# Binding a helical face of a TOG domain-containing protein

This site on a TOG domain-containing protein posed a problem of mixed chemistry: a binder had to cover exposed aromatic and aliphatic side chains while accommodating the charged residues among them. All structures and outcomes described here were computed, and none was measured in an experiment.

Target sequence: MYLIPPLESLSTVEETVVRDKAVESLRTVAAEHSAADLESHVVPTLQRLVSGDWFTSRTSACGLFSVCYPRVSQPVKAELRANFRKLCQDETPMVRRAAASKLGEFAKVVEIEYLKSDLIPNFVQLAQDDQDSVRLLAVEACVSIAQLLPQEDVDHLVMPTLRNCATDSSWRVRYMVAEKFVDLQKAVGPEITQKDLVAAFQFLLKDAEAEKSMPSRSQG

Starting minibinder, 63 residues: MRRRLTEEEYDERYNRYPERFGVPPDSPAGLRKGRRRLKRVLRRVARAQPFDPELAERFLRSR

In silico complex, binder last:
């Protein structure tokens, strides 16, 4: 309880290592609180960080959603989902990167109804971000999201976006698809793999062959 | 209180994304290393995923 104000202050500072340690400590403190104490002490801290003027505050807020969400009231849950959506649309790319990096863990604690109605749109938007560093993190979150949904929902809600990521103009996004390919295959199952991931893999291989056979500087 | 960093200053000082993946920056040398790394990952996946063995074999031979 008494540790929350100092930890909140440290979670807003410029130094990334300090902020990360403060957020880690806040997550530990939140996990030890009763549901009532969580709503009275930790949720207000999260809300202040979400509304902070400096992007470092909003970056840190992204790390507190998953620990708070399961044990709060339905009205607070709805507010947290709205706040997370706002962070996914933040004007600062560093905040959007932080939201994308935490999307997978947040999805694991959100009810499947709201995963589909609220977080899937966030995933799609982050996967279309103008920064490749955001888009590649959305691909990483995709593994977690696909594991949480029935196969037909993965097919309809996730695969259109994932296919686009496999053909992304940025080599870093394509790298993330390739790096996570086995995990994605396991997450979507054999039918979707045969339908979509085989073709995505074929594209990645053909793209790599074209770059190798061309002497020019191709965009990665 | 220190002055707030601009987004660009923060990215230069604390760009965590290359460190997280060990991925080189977007400099010309970094892009060359990035392409090699992508090909290495694709070769690893090609050897592990035989669902299109003809395409995978062609890719692995292409150097």
């Amino acid at each position: 309880m008494y540790l929350i104000p100092p930890l909140e202050s440290l979670s807003t500072v410029e130094e990334t290592v300090v902020r990360d340690k403060a957020v880690e400590s806040l997550r530990t403190v939140a996990a030890e609180h009763s549901a009532a104490d969580l709503e009275s002490h930790v949720v207000p801290t999260l809300q202040r960080l979400v509304s902070g003027d400096w992007f470092t505050s909003r970056t840190s807020a992204c790390g507190l959603f998953s620990v708070c969400y399961p044990r709060v009231s339905q009205p607070v849950k709805a507010e947290l989902r709205a706040n997370f959506r706002k962070l996914c649309q933040d004007e600062t790319p560093m905040v959007r990167r932080a939201a994308a990096s935490k999307l997978g863990e947040f999805a694991k604690v959100v009810e499947i109804e709201y995963l589909k109605s609220d977080l899937i749109p966030n995933f799609v938007q982050l996967a279309q971000d103008d920064q490749d560093s955001v888009r590649l993190l959305a691909v990483e979150a995709c593994v977690s999201i696909a594991q949480l949904l029935p196969q037909e929902d993965v097919d309809h809600l996730v695969m259109p976006t994932l296919r686009n990521c496999a053909t992304d103009s940025s080599w870093r996004v394509r790298y993330m698809v390739a790096e996570k390919f086995v995990d994605l295959q396991k997450a979507v199952g054999p039918e979707i793999t045969q339908k979509d991931l085989v073709a995505a893999f074929q594209f990645l291989l053909k793209d790599a062959e074209a770059e190798k056979s061309m002497p020019s500087r191709s965009q990665g | 209180m220190r002055r707030r960093l601009t987004e660009e200053e923060y990215d230069e000082r604390y760009n965590r994304y290359p460190e997280r993946f060990g991925v080189p920056p977007d400099s010309p040398a970094g892009l060359r290393k990035g392409r090699r790394r992508l090909k290495r990952v694709l070769r690893r996946v090609a050897r592990a995923q035989p669902f299109d063995p003809e395409l995978a074999e062609r890719f692995l031979r292409s150097r």

At the start, binder helix 1 lay against target F55, M94 and R97, and the following loop reached target W171 and R172. Helix 2 ran from target W171 toward F201, and helix 3 covered target L205 through E209. Each trial made substitutions in the template, meaning the best design up to that point. Substitutions always refer to binder residues.

## Helix 2 and its flanking loops

Trial 1 introduced L42F/F51Y, which lowered predicted affinity sharply. Binder L42 had nestled among target A178, L204 and L205, and binder F51 against target F181, V198 and F201. The variant could not be placed reliably on the target. Extra bulk at 42 or a hydroxyl in a nonpolar patch at 51 may have been responsible, and the template stayed unchanged.

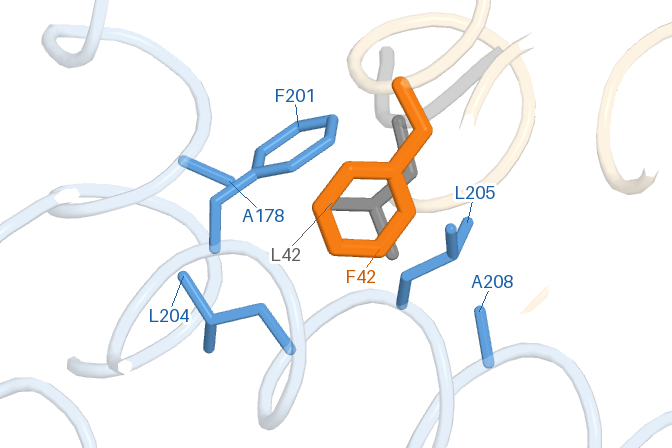
L42F, with the old side chain in gray, the new one in orange and target A178, F201, L204, L205 and A208 in blue. Only one of the repeated predictions is pictured each time, with dashes for its possible hydrogen bonds; the description keeps to bonds found in a majority of the models.

In trial 2, L42K/Q49R probably impaired recognition of the target severely, according to the model. No dependable binding arrangement emerged. Lysine put a charge where leucine had occupied a hydrophobic pocket, a plausible cause, although replacing binder Q49 also removed the amide that had hydrogen-bonded to target Q185.

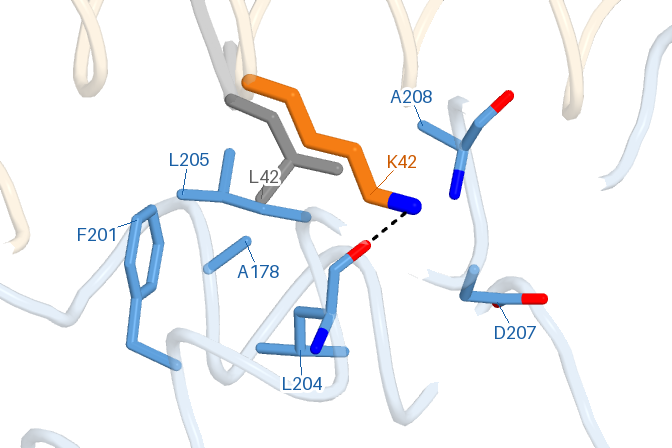
L42K beside target A178, F201, L204, L205, D207 and A208.

With L31F/K39Y in trial 3, the template was roughly matched as a predicted binder, and it was retained. Binder F31 kept leucine's contact with target W171 and added E211, S216 and Q219. Binder Y39 leaned on target K212, whereas lysine had only grazed target A208. Losses elsewhere, including the salt bridge from binder D26 to target R172, may have offset the wider coverage.

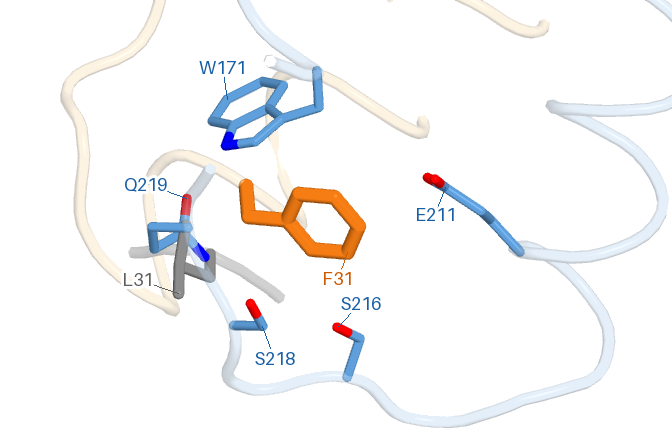
L31F with target W171, E211, S216, S218 and Q219.

Trial 4 made P18D/R37L, which raised predicted affinity and became the template. Binder L37 still rested against target Y175, though without arginine's hydrogen bond. Binder D18 came just within reach of target R172, where proline had had no lasting partner. Leucine may have suited the aromatic ring, and aspartate the nearby positive charge, but their contributions could not be separated.

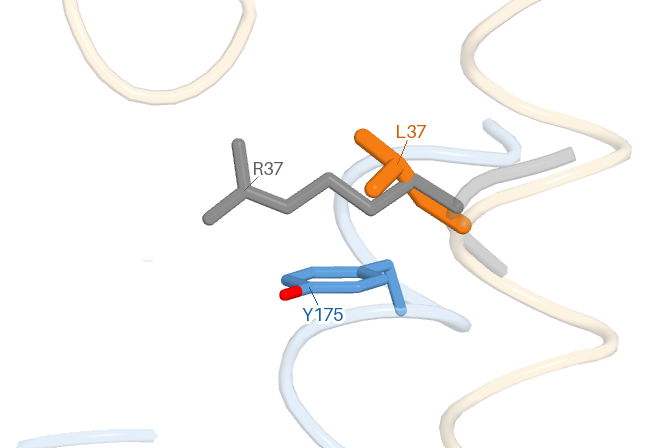
R37L next to target Y175.

Per the model, F21W/L42Y in trial 5 probably impaired recognition, and the pair was dropped. Binder W21 touched the same target residues as phenylalanine had: W171, R172 and Y175. Binder Y42 kept leucine's neighbours and added target F201 and A208, while binder K39 ended up near the like-charged target K212. The added contacts may have reflected crowding more than a good fit.

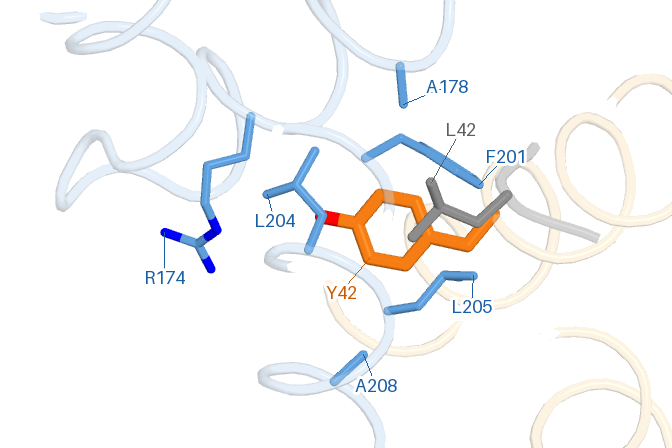
L42Y among target R174, A178, F201, L204, L205 and A208.

When trial 6 introduced R16E/A46Y, the template remained the better predicted binder. Binder A46 had sat against target F201, but tyrosine found no stable contact, suggesting that the space suited a small residue. Binder E16 lost arginine's faint contact with target R172, and the hydrogen bond from binder D52 to target Q202 also disappeared.

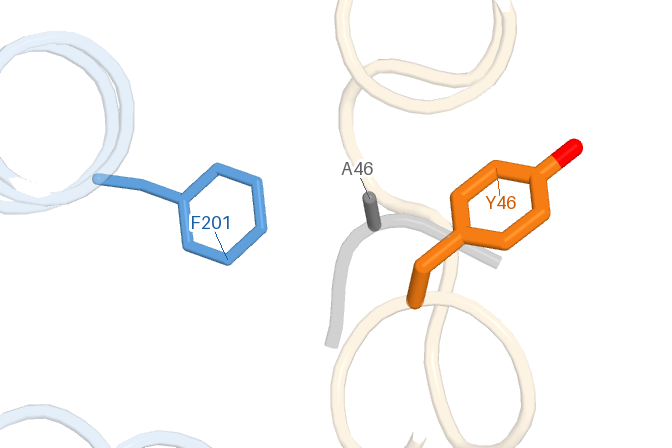
A46Y next to target F201.

## The outer helices and the central hydrophobic patch

Trial 7 tested R58A/F59D, which lowered predicted affinity. Binder position 58 had no steady partner before or after, whereas binder F59 had covered target L205, A208 and E209. Aspartate kept none of these contacts, and the binder shifted. Losing the ring and bringing an acid toward target E209 was the likelier explanation.

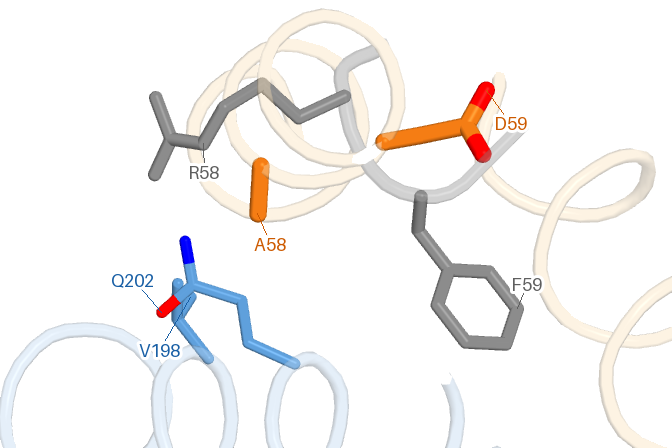
R58A/F59D with target V198 and Q202, the old binder overlaid on the new pose.

For trial 8, the model indicated that E7R/L42F probably weakened recognition greatly. Binder E7 had touched target F55, T92 and M94 and hydrogen-bonded to T92. The variant had no trustworthy placement from which to read new contacts. The resemblance to trial 1 cast suspicion on phenylalanine at 42, although reversing the charge at 7 could also have mattered.

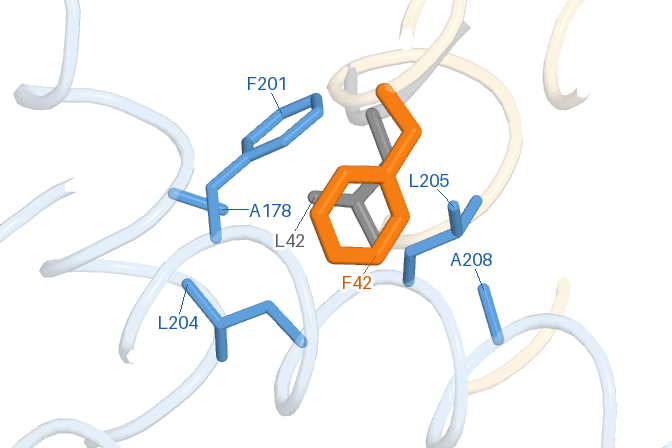
L42F among target A178, F201, L204, L205 and A208.

Against R4H/D52N in trial 9, the template was still expected to bind better. Binder H4 preserved the contact with target W54 and added a hydrogen bond to target E14. At the opposite end, binder N52 lost aspartate's hydrogen bond to target Q202, and binder A46 left target F201. These losses may have outweighed the gains near the binder's N terminus.

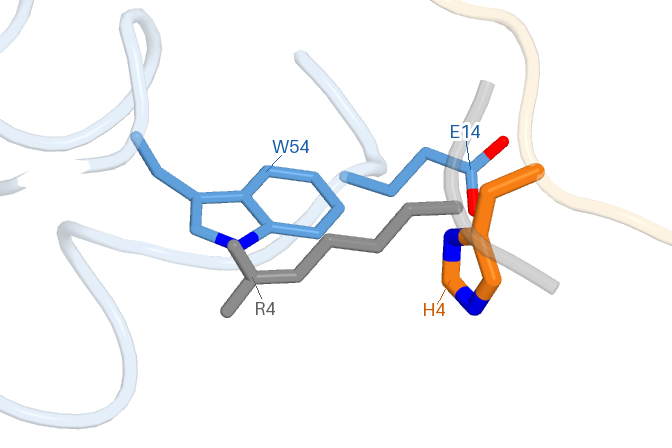
R4H with target E14 and W54.

Trial 10 brought in A46D/S62Q, and predicted affinity fell steeply. The model could not settle on a bound arrangement. Binder S62 had made no regular contact, so the more plausible cause was at 46, where a carboxylate replaced a methyl group lying against target F201. Removing water from a charge beside a nonpolar surface is generally costly.

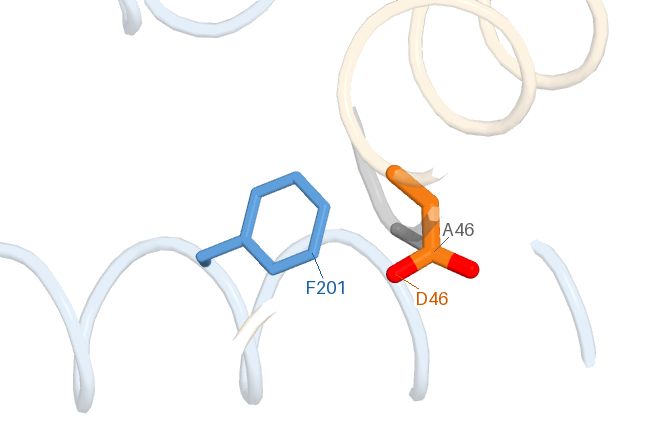
A46D beside target F201.

In trial 11, D18P/E57R probably impaired recognition, as modelled. Restoring proline removed the light contact between binder D18 and target R172, while position 57 engaged the target in neither form. The binder moved, and its L38 left target Y175. This was consistent with a useful role for aspartate at 18, but the charge reversal at 57 prevented a firm conclusion.

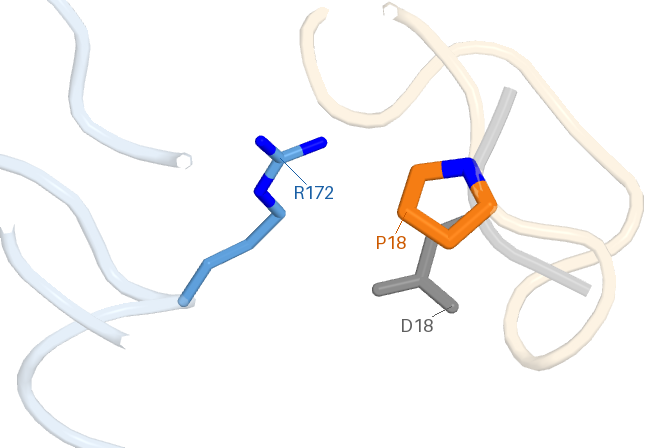
D18P near target R172.

With F59K/R63G in trial 12, the template remained the stronger predicted binder. Binder K59 lost the ring's contacts with target L205, A208 and E209, and neither residue at 63 had a steady partner. Both charges had now been tried at 59 in poorer designs, suggesting that nonpolar coverage mattered more there than complementing target E209.

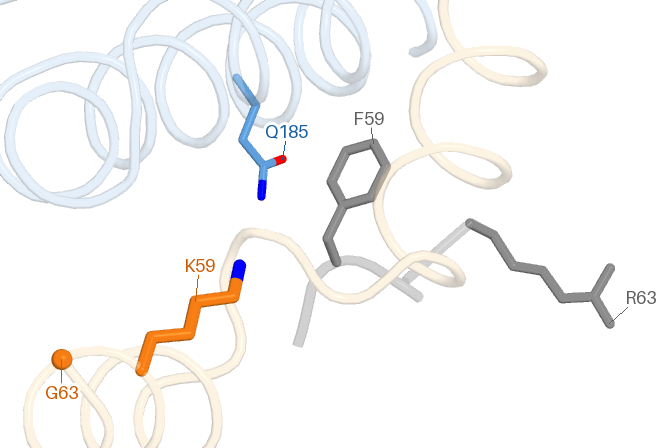
F59K/R63G with target Q185, the old binder superimposed on the new pose.

Trial 13 made R4M/V41K, which reduced computed affinity. Binder M4 stayed against target W54, and binder K41 retained valine's contacts with target Y175, A178 and E179. Lysine formed no salt bridge with that glutamate, however, and binder R44 lost its own bridge to it. The new charge may have disturbed an existing pairing without replacing it.

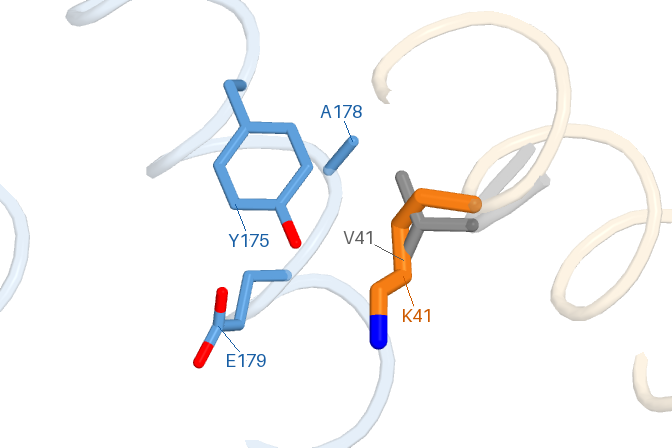
V41K with target Y175, A178 and E179.

According to the model, R4F/L42Y in trial 14 probably damaged recognition severely. Binder F4 lost the contact with target W54 that arginine, histidine and methionine had all made. Binder Y42 kept target A178 and L204 but exchanged L205 for A208. Every replacement of L42 had accompanied a poorer prediction, though always alongside a second substitution.

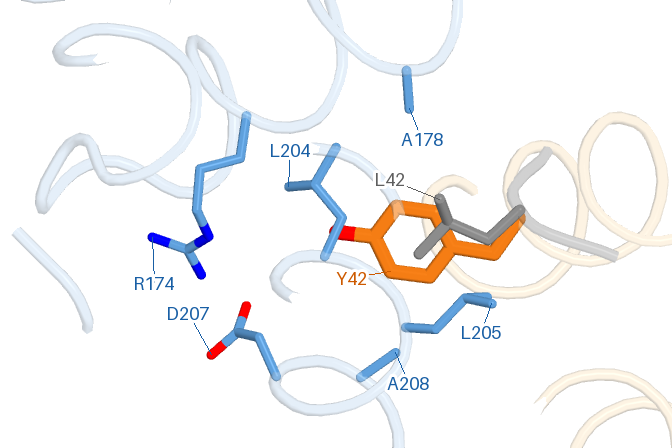
L42Y beside target R174, A178, L204, L205, D207 and A208.

Once R13F/R63K was applied in trial 15, the variant about equalled the template as a predicted binder and was not adopted. Binder position 13 had no consistent target contact with either side chain. Binder K63 only brushed target K212, where arginine had been unengaged. Both positions appeared peripheral in this arrangement.

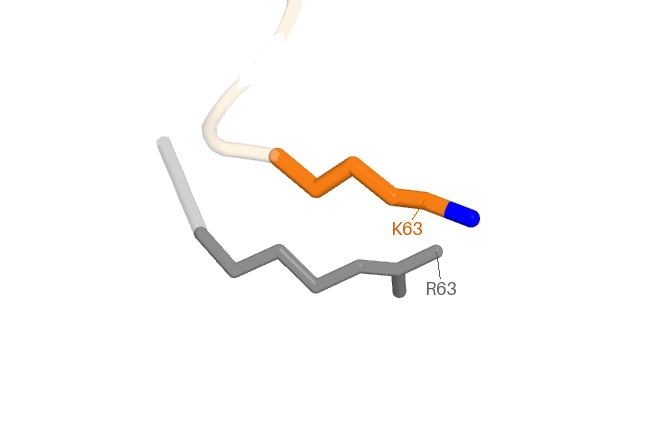
R63K, with no target residue near enough to be drawn.

## The connecting loops and adjoining helices

Trial 16 combined D18P/Q49P, which lowered predicted affinity sharply. Neither proline held a target contact, so binder position 18 lost its slight touch on target R172 and position 49 its hydrogen bond to target Q185. The bond from binder D52 to target Q202 went too. Proline restricts the backbone and may have distorted the loop after helix 2.

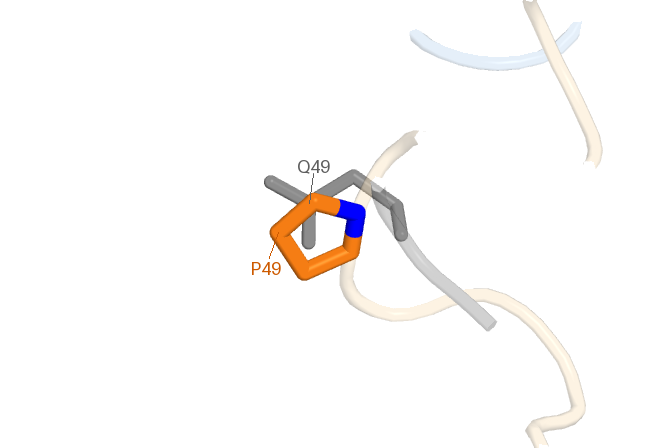
Q49P, with the old binder overlaid on the new pose and no target residue close enough to be drawn.

Per the model, L31Q/Q49L in trial 17 probably enhanced recognition, and this design became the template. Binder L49 gave up the hydrogen bond to target Q185 and instead lay against target F181, V182 and Q185. Binder Q31, like leucine before it, only skimmed target W171, while binder R58 gained a salt bridge to target E209. Wider hydrophobic coverage at 49 was a likely reason, though it was not tested alone.

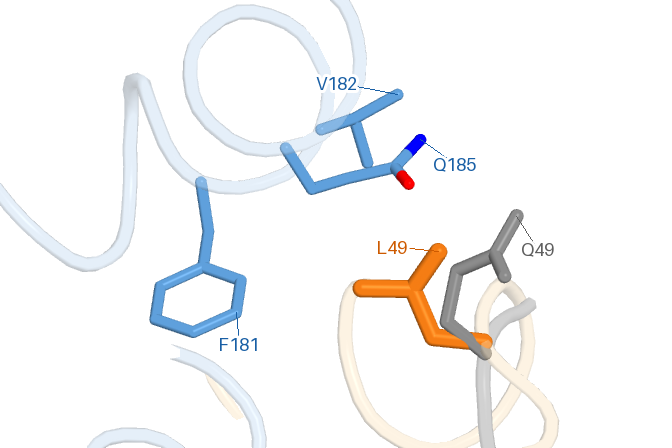
Q49L with target F181, V182 and Q185.

With D11E/G34L in trial 18, the template was outperformed as a predicted binder, and both substitutions were kept. Binder E11 preserved the salt bridge to target R97 and also reached target P93. Binder G34 had scarcely met target W171, whereas leucine rested on target R174 and Y175. The binder shifted, its L38 and V41 leaving target Y175 as its P25 gained a backbone hydrogen bond to target W171. Either longer side chain could have improved the fit.

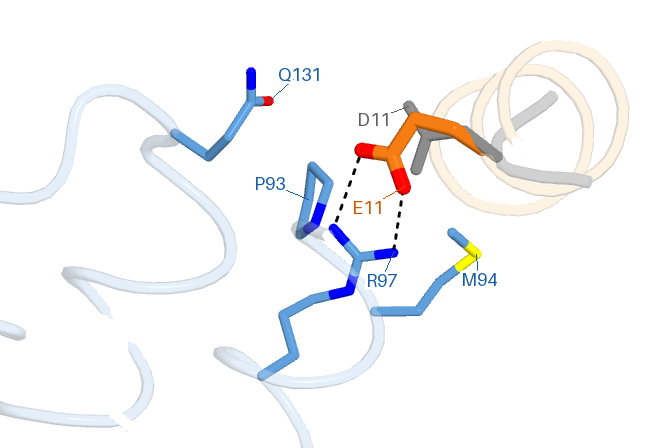
D11E with target P93, M94, R97 and Q131.

## The whole interface

The best design came from trial 18 and carried D11E/P18D/L31Q/G34L/R37L/Q49L. It was predicted to bind far better than the starting design, and its interface was modelled with confidence.

Final sequence: MRRRLTEEEYEERYNRYDERFGVPPDSPAGQRKLRRLLKRVLRRVARALPFDPELAERFLRSR

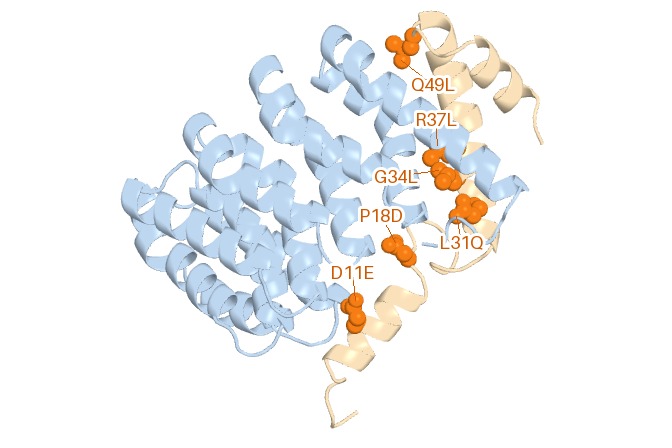
The final complex, with the target in pale blue, the binder in pale orange and side chains that differ from the start as orange spheres.

The predictions favored an aliphatic face along binder helix 2 and the following loop. Binder L34 and L37 covered target Y175, binder L38 and L42 met target F201 and L205, and binder V41, V45 and L49 met target F181. Aromatic rings flanked this strip, with binder F21 near target W171, binder F51 on target F181 and F201, and binder F59 on target L205. Because substitutions came in pairs, preferences at single positions remained inferences.

Around that core, the favored design used polar residues with specific partners. Binder E7 hydrogen-bonded to target T92, while binder E11, R20 and R58 formed salt bridges with target R97, E140 and E209, respectively. The comparisons also leaned toward keeping aspartate at binder positions 18 and 52.

The predictions disfavored designs with aromatic residues or lysine at binder position 42, tyrosine or aspartate at 46, lysine at 41, either charge at 59, or proline at 49. Overall, they favored moderately sized nonpolar side chains over the target's hydrophobic patch, with charges kept to its edges.